Side chain substitutions in a minibinder against a PilZ domain-containing protein

The target was a PilZ domain-containing protein from Nitrospirota.

Target sequence: MEKRKSRRIPVRLEAFILTGEKTYMGSIENVSEDGFEYLVESPIMVPEDFHYEKTVEIYFQIPSGEAVHMYCTVKWLSKRSSVDEPLTIGVKIAVPSPKFSGLIQTLDIVSVN

Starting binder sequence: MSLEEELEVFVSALAERDPALAAKVRRLYAEAKAEYARVKNGSEEERIALIRKLIRQYLEVSYRTRGNPRLKRLMKRFYLKLFETGNLSFLQ

This is the structural model for those sequences.
Amino acid sequence: MEKRKSRRIPVRLEAFILTGEKTYMGSIENVSEDGFEYLVESPIMVPEDFHYEKTVEIYFQIPSGEAVHMYCTVKWLSKRSSVDEPLTIGVKIAVPSPKFSGLIQTLDIVSVN
Amino acid sequence: MSLEEELEVFVSALAERDPALAAKVRRLYAEAKAEYARVKNGSEEERIALIRKLIRQYLEVSYRTRGNPRLKRLMKRFYLKLFETGNLSFLQ
């Protein structure tokens, strides 16, 4: 039927973004079927690493301990009003891995019920 | 505190609970330093391969320390410093 847009499910998953030769540590804060929001916890940011439509790699573990690696495209960056505010980015997943899709299905069942 | 000092704090604490993993972390760090010396003037692909190895090491160690907040904290201090500024710290 008509699912107008993907629902965002809150999570908190440690994750790395690899962009070029640069690695950022952070966490996935919410997920949908084809995207997520990522909070950057690394202390120094280079804005060009996250420009609109930049392809980046995400590495994280689902709660079972299984590692997930996917390619993603940056869709937006949060506006920061101070250096104390961490950067949040929104991404679209190129091809969701089966492990990621399985995670979403599991979370979807729990949050509906 | 230097990267090597953070490593020592972390792996000494880790060795109390998981000496095999502590030894593995020490070995992989030494191997990563040696490999970086070889690939720093090589191809981008070679350097990225090293970075991916370190990310996978982090994920393994994070999973195996998930029940110990102190170890998790020490681990994050070391790896955050290793990846500081989006680059490997030992590039300095």

All structures and effects described here were computed, and none was confirmed by experiment.

The first candidate, G86R, left predicted affinity about where it was. Binder G86, on helix 4, only grazed target E21, K22 and T23, and the arginine found no stable partner. The starting design remained the template, meaning the best design so far, from which each candidate was made and against which it was judged.

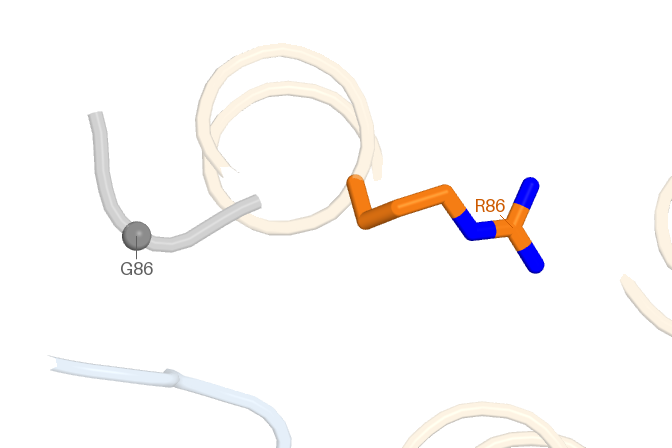
G86R, with the old binder overlaid on the new pose and no target residue near enough to draw; close-ups show old side chains in gray, new ones in orange and target residues in blue. Only one of the repeated predictions is pictured each time, with dashes for its possible hydrogen bonds; a bond that most other predictions lack is treated as absent in the text.

E84M was predicted to bind about as well as the template. Neither side chain at this helix 4 position made lasting contact with the target, and although binder Y63 picked up contact with target Q61, the substitution was not kept.

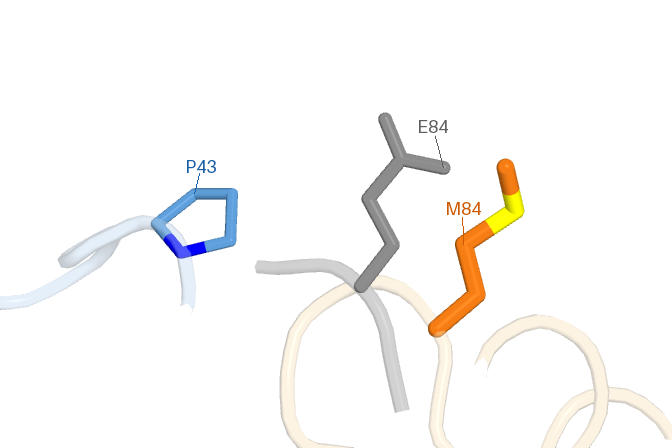
Binder substitution E84M with target P43.

With R52K, on helix 3, predicted affinity held steady and the template stayed. Lysine reproduced arginine's salt bridge to target E57 and its hydrogen bond and packing with target Y59, and also touched target L18. Either long, positive side chain apparently suited this spot.

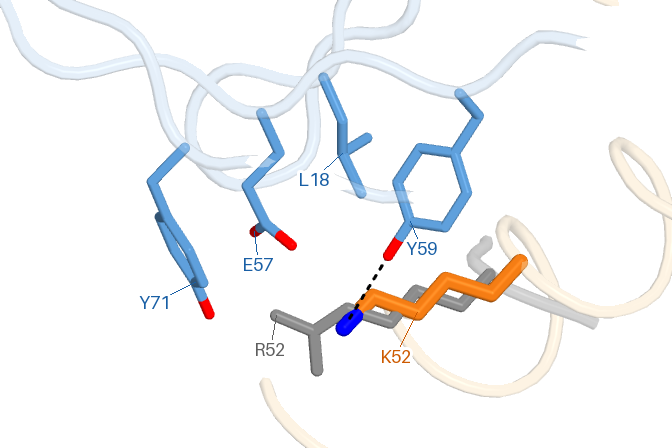
R52K beside target L18, E57, Y59 and Y71.

R47K, also on helix 3, was predicted to weaken binding greatly and was dropped. Lysine kept the salt bridge to target E21, but neither it nor binder I48 packed against that glutamate any longer. Arginine's longer reach and broader charged group may have mattered, though the contacts hardly explained so large a loss.

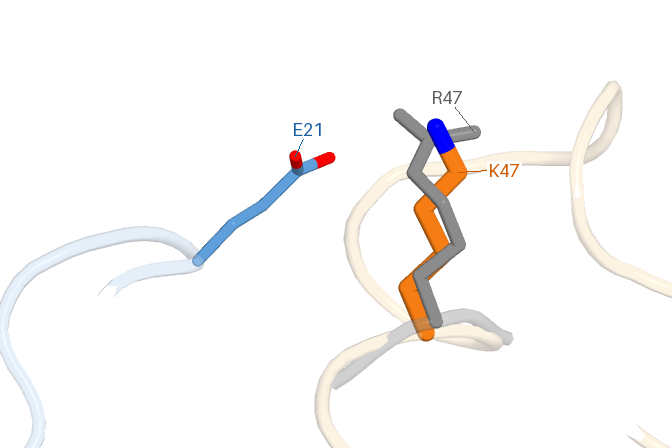
R47K next to target E21.

For E44L+I55M+F83A, predicted affinity fell sharply. In the template, binder E44 lay against target E21, while binder I55 and F83 covered target F16 and T23 and reached target Y59 and M25, respectively. The candidate could not be placed reliably on the target and was discarded. Removing an aromatic ring from this largely hydrophobic patch was a plausible cause, but the three effects could not be separated.

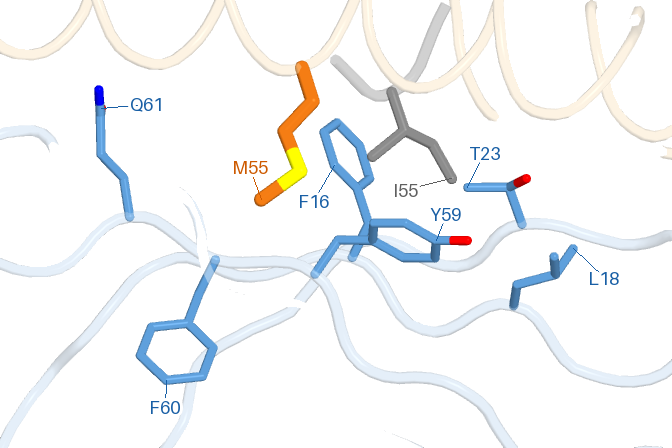
I55M with target F16, L18, T23, Y59, F60 and Q61.

T85V was predicted to boost binding and became the template. Neither threonine nor valine at this helix 4 position had steady contact with the target, so the effect was presumably indirect, perhaps a shift in how the helix sat. Binder R52 gained a hydrogen bond to target Y71, and binder K76 and N87 settled against target M25 and K22, respectively. In exchange, binder R47 and I48 lost some packing on target E21 and G20, and binder S62 lost its hydrogen bond to target E14.

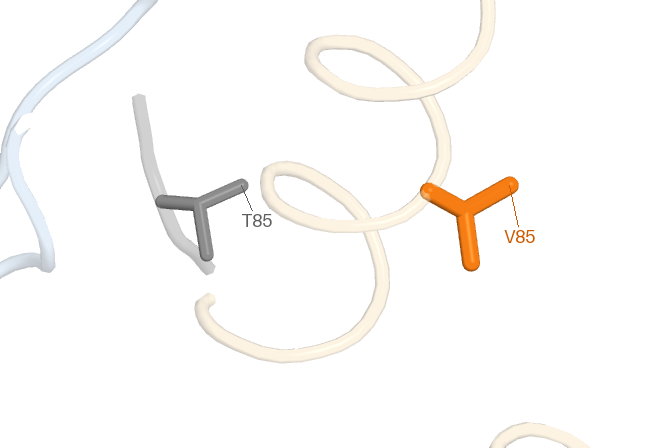
T85V, with the old binder overlaid on the new pose and no target residue within drawing range.

I55N+L59Q was predicted to bind far worse and was set aside. On helix 3, binder I55 had spanned target F16, T23 and Y59, whereas asparagine reached only the tyrosine. Glutamine kept the contacts of binder L59 with target F60 and Q61 and added target A67, but binder Y58 and Y63 lost contacts nearby. Poorer hydrophobic cover from position 55 seemed the likelier cause, although neither substitution was tested alone.

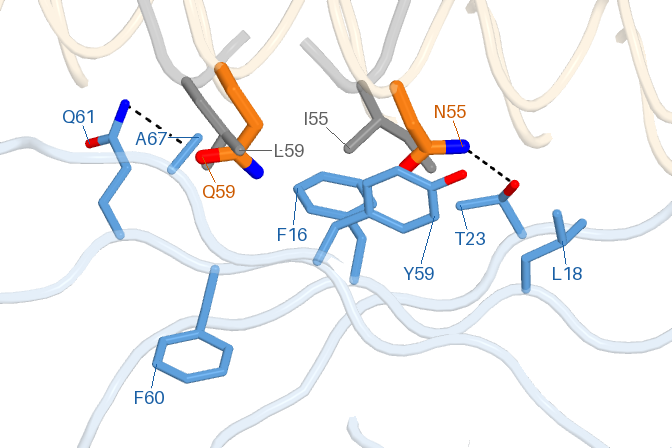
I55N+L59Q among target F16, T23, Y59, F60, Q61 and A67.

Y63K made no real difference to predicted binding and was not adopted. The helix 3 tyrosine had rested on target Q61, S64 and G65 and hydrogen bonded to the S64 backbone. Lysine kept only the Q61 contact, suggesting that the hold on this target loop was dispensable.

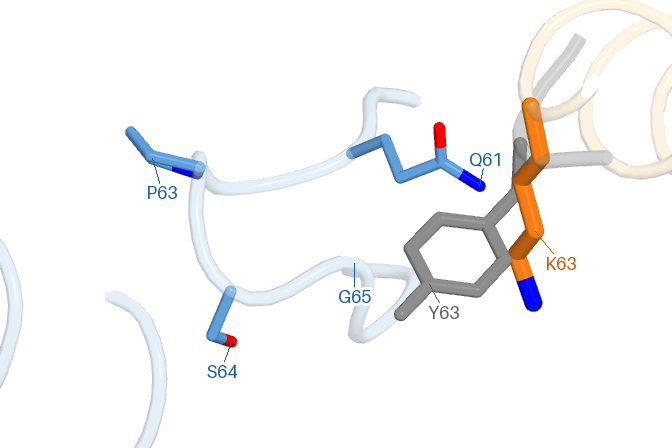
Y63K near target Q61, P63, S64 and G65.

With E44D+E60A+Y63E, predicted affinity decreased, so the template stood. Binder D44 still put a negative charge beside target E21, alanine gave up a faint contact with target Q61, and binder E63 merely brushed Q61. Binder R52 also lost its hydrogen bond to target Y71. Since lysine had been tolerated at position 63, losing the tyrosine alone was an unlikely explanation; the new acid or the other substitutions may have been responsible.

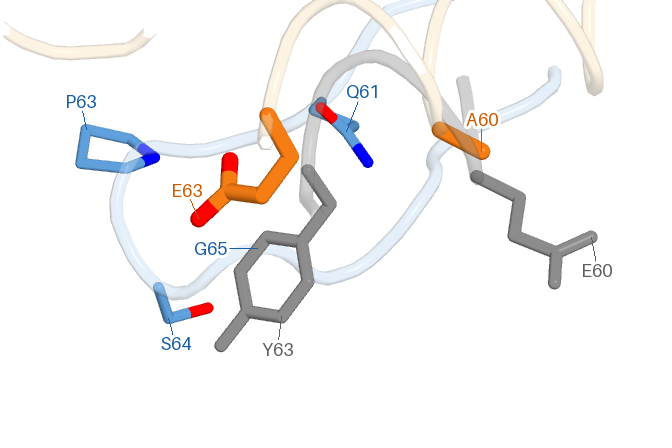
E60A+Y63E with target Q61, P63, S64 and G65.

R47M+N87H was predicted to diminish binding severely and was rejected. Uncharged methionine could not keep the salt bridge to target E21. On helix 4, histidine still touched target K22, but lost target M45 and hydrogen bonded to the backbone of target E21 instead of T23. The result fitted the earlier sensitivity of binder R47, though both substitutions could have contributed.

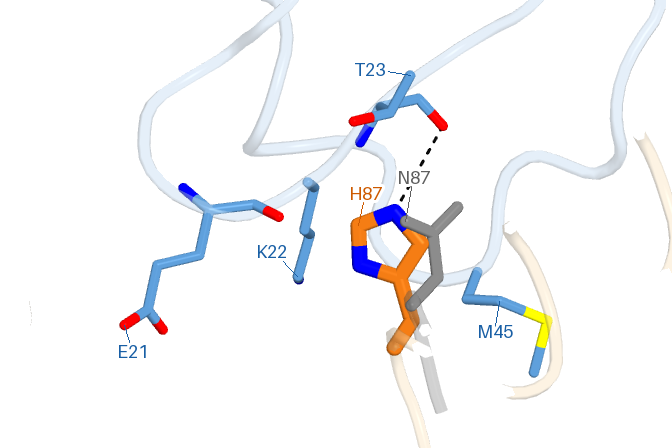
N87H alongside target E21, K22, T23 and M45.

After L59Y, predicted affinity was essentially unchanged. The binder's new tyrosine retained leucine's contacts with target F60 and Q61, added packing against target F16 and Y59, and hydrogen bonded to the latter's backbone. There was evidently room for a ring, but the extra contacts brought no clear benefit, and leucine stayed.

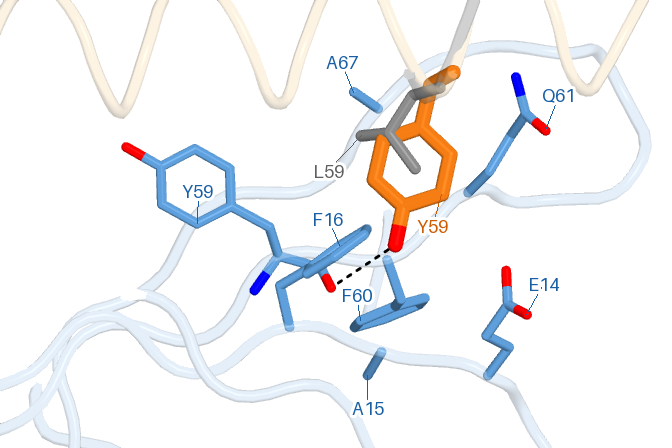
Binder L59Y among target E14, F16, Y59, F60, Q61 and A67.

N87F was predicted to weaken binding and was not kept. Asparagine had sat against target K22 and M45 and hydrogen bonded to the backbone of target T23. Phenylalanine, whose side chain cannot form that bond, only skimmed target E21, and binder L88 also came away from target M45. A small polar group appeared to fit better here.

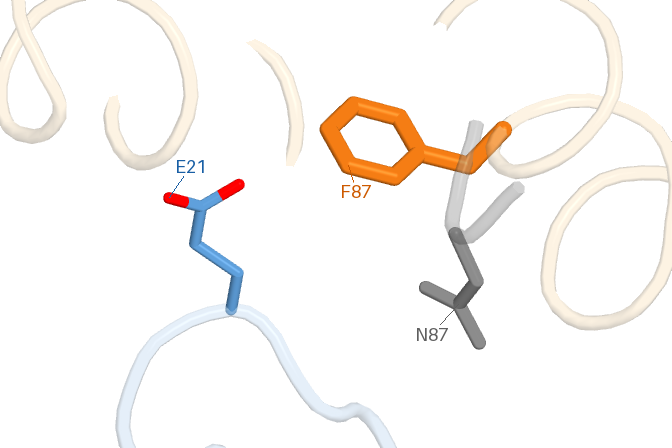
N87F and target E21, with the old binder overlaid on the new pose.

E44R had no appreciable effect on predicted affinity. It replaced a like-charge pairing with a salt bridge to target E21, and binder L91 gained contact with target K22. The contacts did not explain why this favorable chemistry yielded nothing, and the template kept E44.

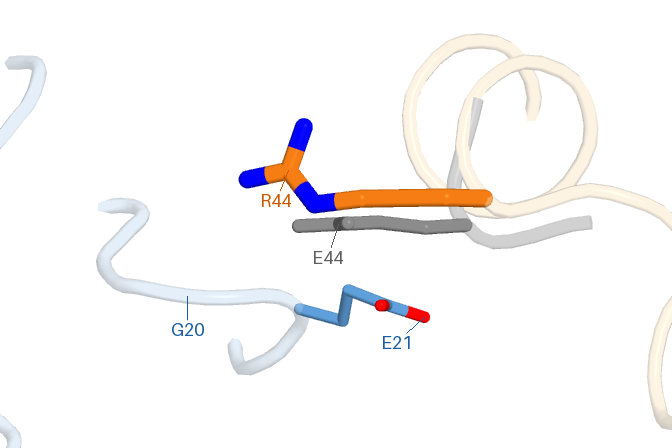
E44R beside target G20 and E21.

L7F+E84G+L88G was predicted to bind much like the template, which was retained. Binder position 7, on helix 1, made no steady target contact with either side chain. The glycines removed contacts with target M45, faint for binder E84 and firmer for L88. Elsewhere, binder R52 lost hydrogen bonds while R47, I48 and I55 gained packing, so the changes may have offset one another.

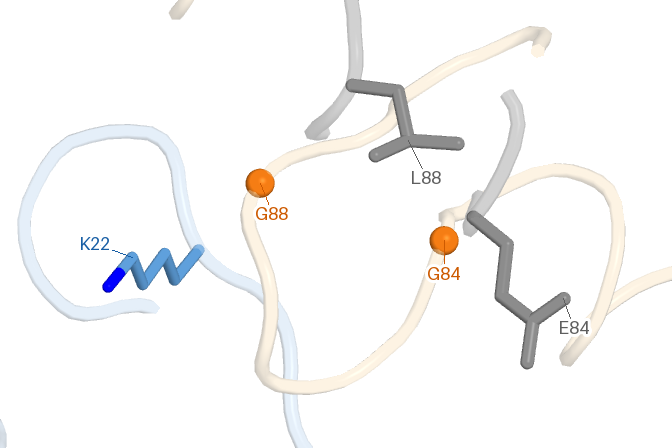
E84G+L88G and target K22, with the old binder overlaid on the new pose.

With E84L, predicted affinity fell, and glutamate stayed. Where glutamate had grazed target M45, leucine leaned on target I44, while binder R52, K76 and N87 lost their respective contacts with target Y71, M25 and K22. Methionine and glycine had been tolerated here in other candidates, so a leucine-induced shift of helix 4 seemed likelier than a need for the charge.

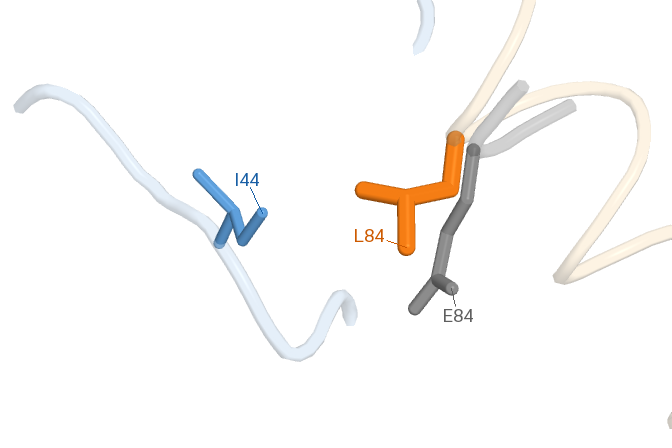
E84L next to target I44.

I51Q+L80Q was predicted to strengthen binding, and both substitutions entered the template. On helix 3, isoleucine had simply packed against target L18 and E21; glutamine kept the L18 contact and hydrogen bonded to target T23 and the E21 backbone. Binder Q80 lay on target M25 as leucine had, and binder E84 gained contact with target P43. An amide plausibly suited the polar edge of the hydrophobic patch, but neither substitution could be credited alone.

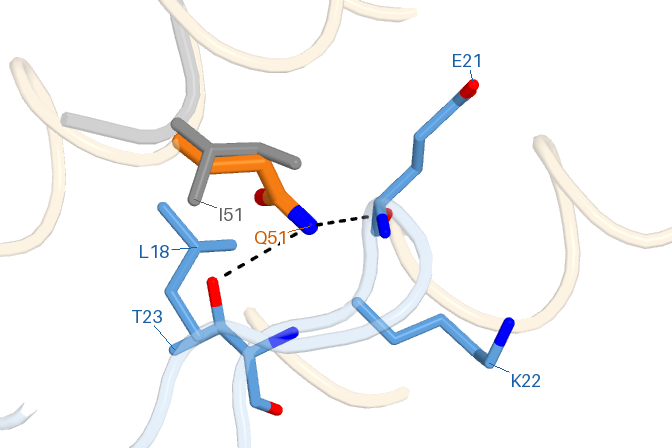
I51Q with target L18, E21, K22 and T23.

For I48F+I55W, predicted affinity decreased steeply, and the pair was discarded. Binder position 48 switched from target E21 to L18. Tryptophan kept isoleucine's partners and added target L18 and a hydrogen bond to target T23. However, binder Q51 lost its hold on target L18 and the E21 backbone, and binder R52 lost its salt bridge to target E57. The bulky rings probably crowded out their neighbors.

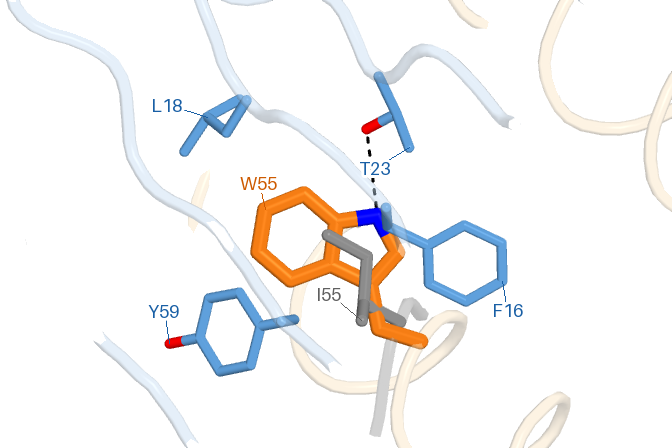
I55W among target F16, L18, T23 and Y59.

With K76R+L88I+F90A, predicted affinity rose, and all three helix 4 substitutions were carried forward. The template's K76 had paired with target E41 and touched target M25; arginine did both and also bridged to target E14. Binder I88 had less contact with target M45 than leucine had, and binder A90 nestled against target K22, whereas phenylalanine had only brushed target E21. Binder Q51 lost its hydrogen bond to the target backbone. Arginine's ability to span two acids was a reasonable explanation, though it was not isolated.

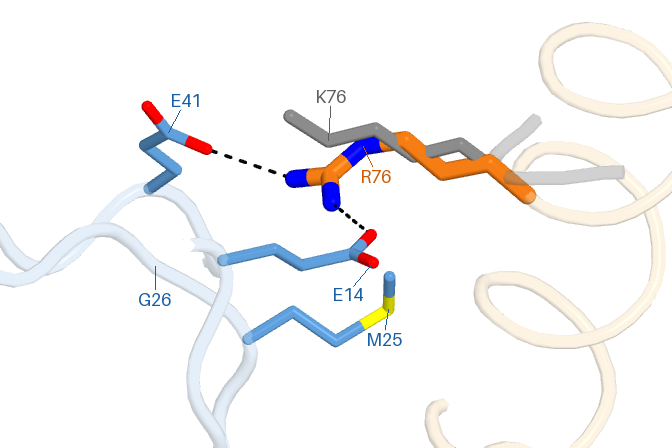
K76R with target E14, M25, G26 and E41.

I88K left predicted binding about the same and was not adopted. Lysine lay more fully against target M45 than isoleucine had, suggesting that this contact counted for little.

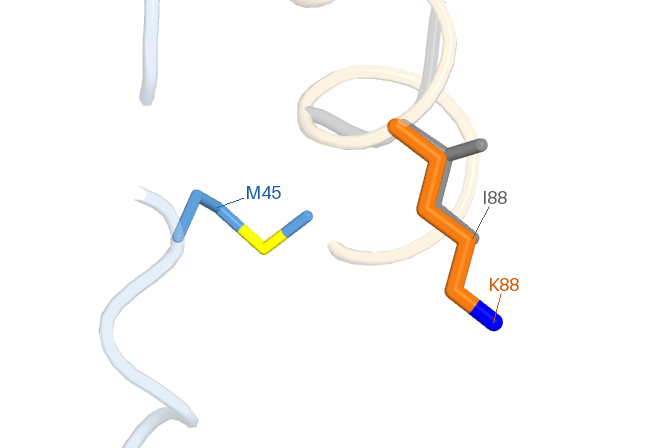
I88K beside target M45.

The best design overall carried I51Q+K76R+L80Q+T85V+L88I+F90A and was predicted to bind far better than the start, with a confidently modelled interface.

Final binder sequence: MSLEEELEVFVSALAERDPALAAKVRRLYAEAKAEYARVKNGSEEERIALQRKLIRQYLEVSYRTRGNPRLKRLMRRFYQKLFEVGNISALQ

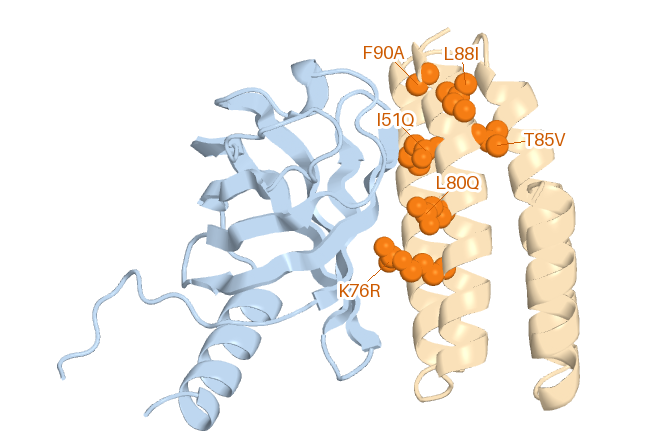
The whole final complex, with the target in pale blue, the binder in pale orange and side chains that differ from the start as orange spheres.

Overall, the predictions favored a hydrophobic center on binder helices 3 and 4, with I55, Y58, L59 and F83 covering the target strands around F16, T23, M25 and Y59. Around it they favored positive side chains facing the target's acids: arginine specifically at binder position 47 for E21, arginine or lysine at 52 for E57, and K72 and R76 for E14, the latter also reaching E41. Amides at binder positions 51 and 87 supplied hydrogen bonds to target T23, and valine was preferred to threonine at 85. Binder positions 44, 63 and 88 each accepted a positive side chain without gain.

The predictions argued against replacing binder R47, or placing phenylalanine at 87 or leucine at 84. They also disfavored combinations that stripped the ring from position 83, made 55 and 59 polar, put an acid at 63, or loaded 48 and 55 with large aromatics.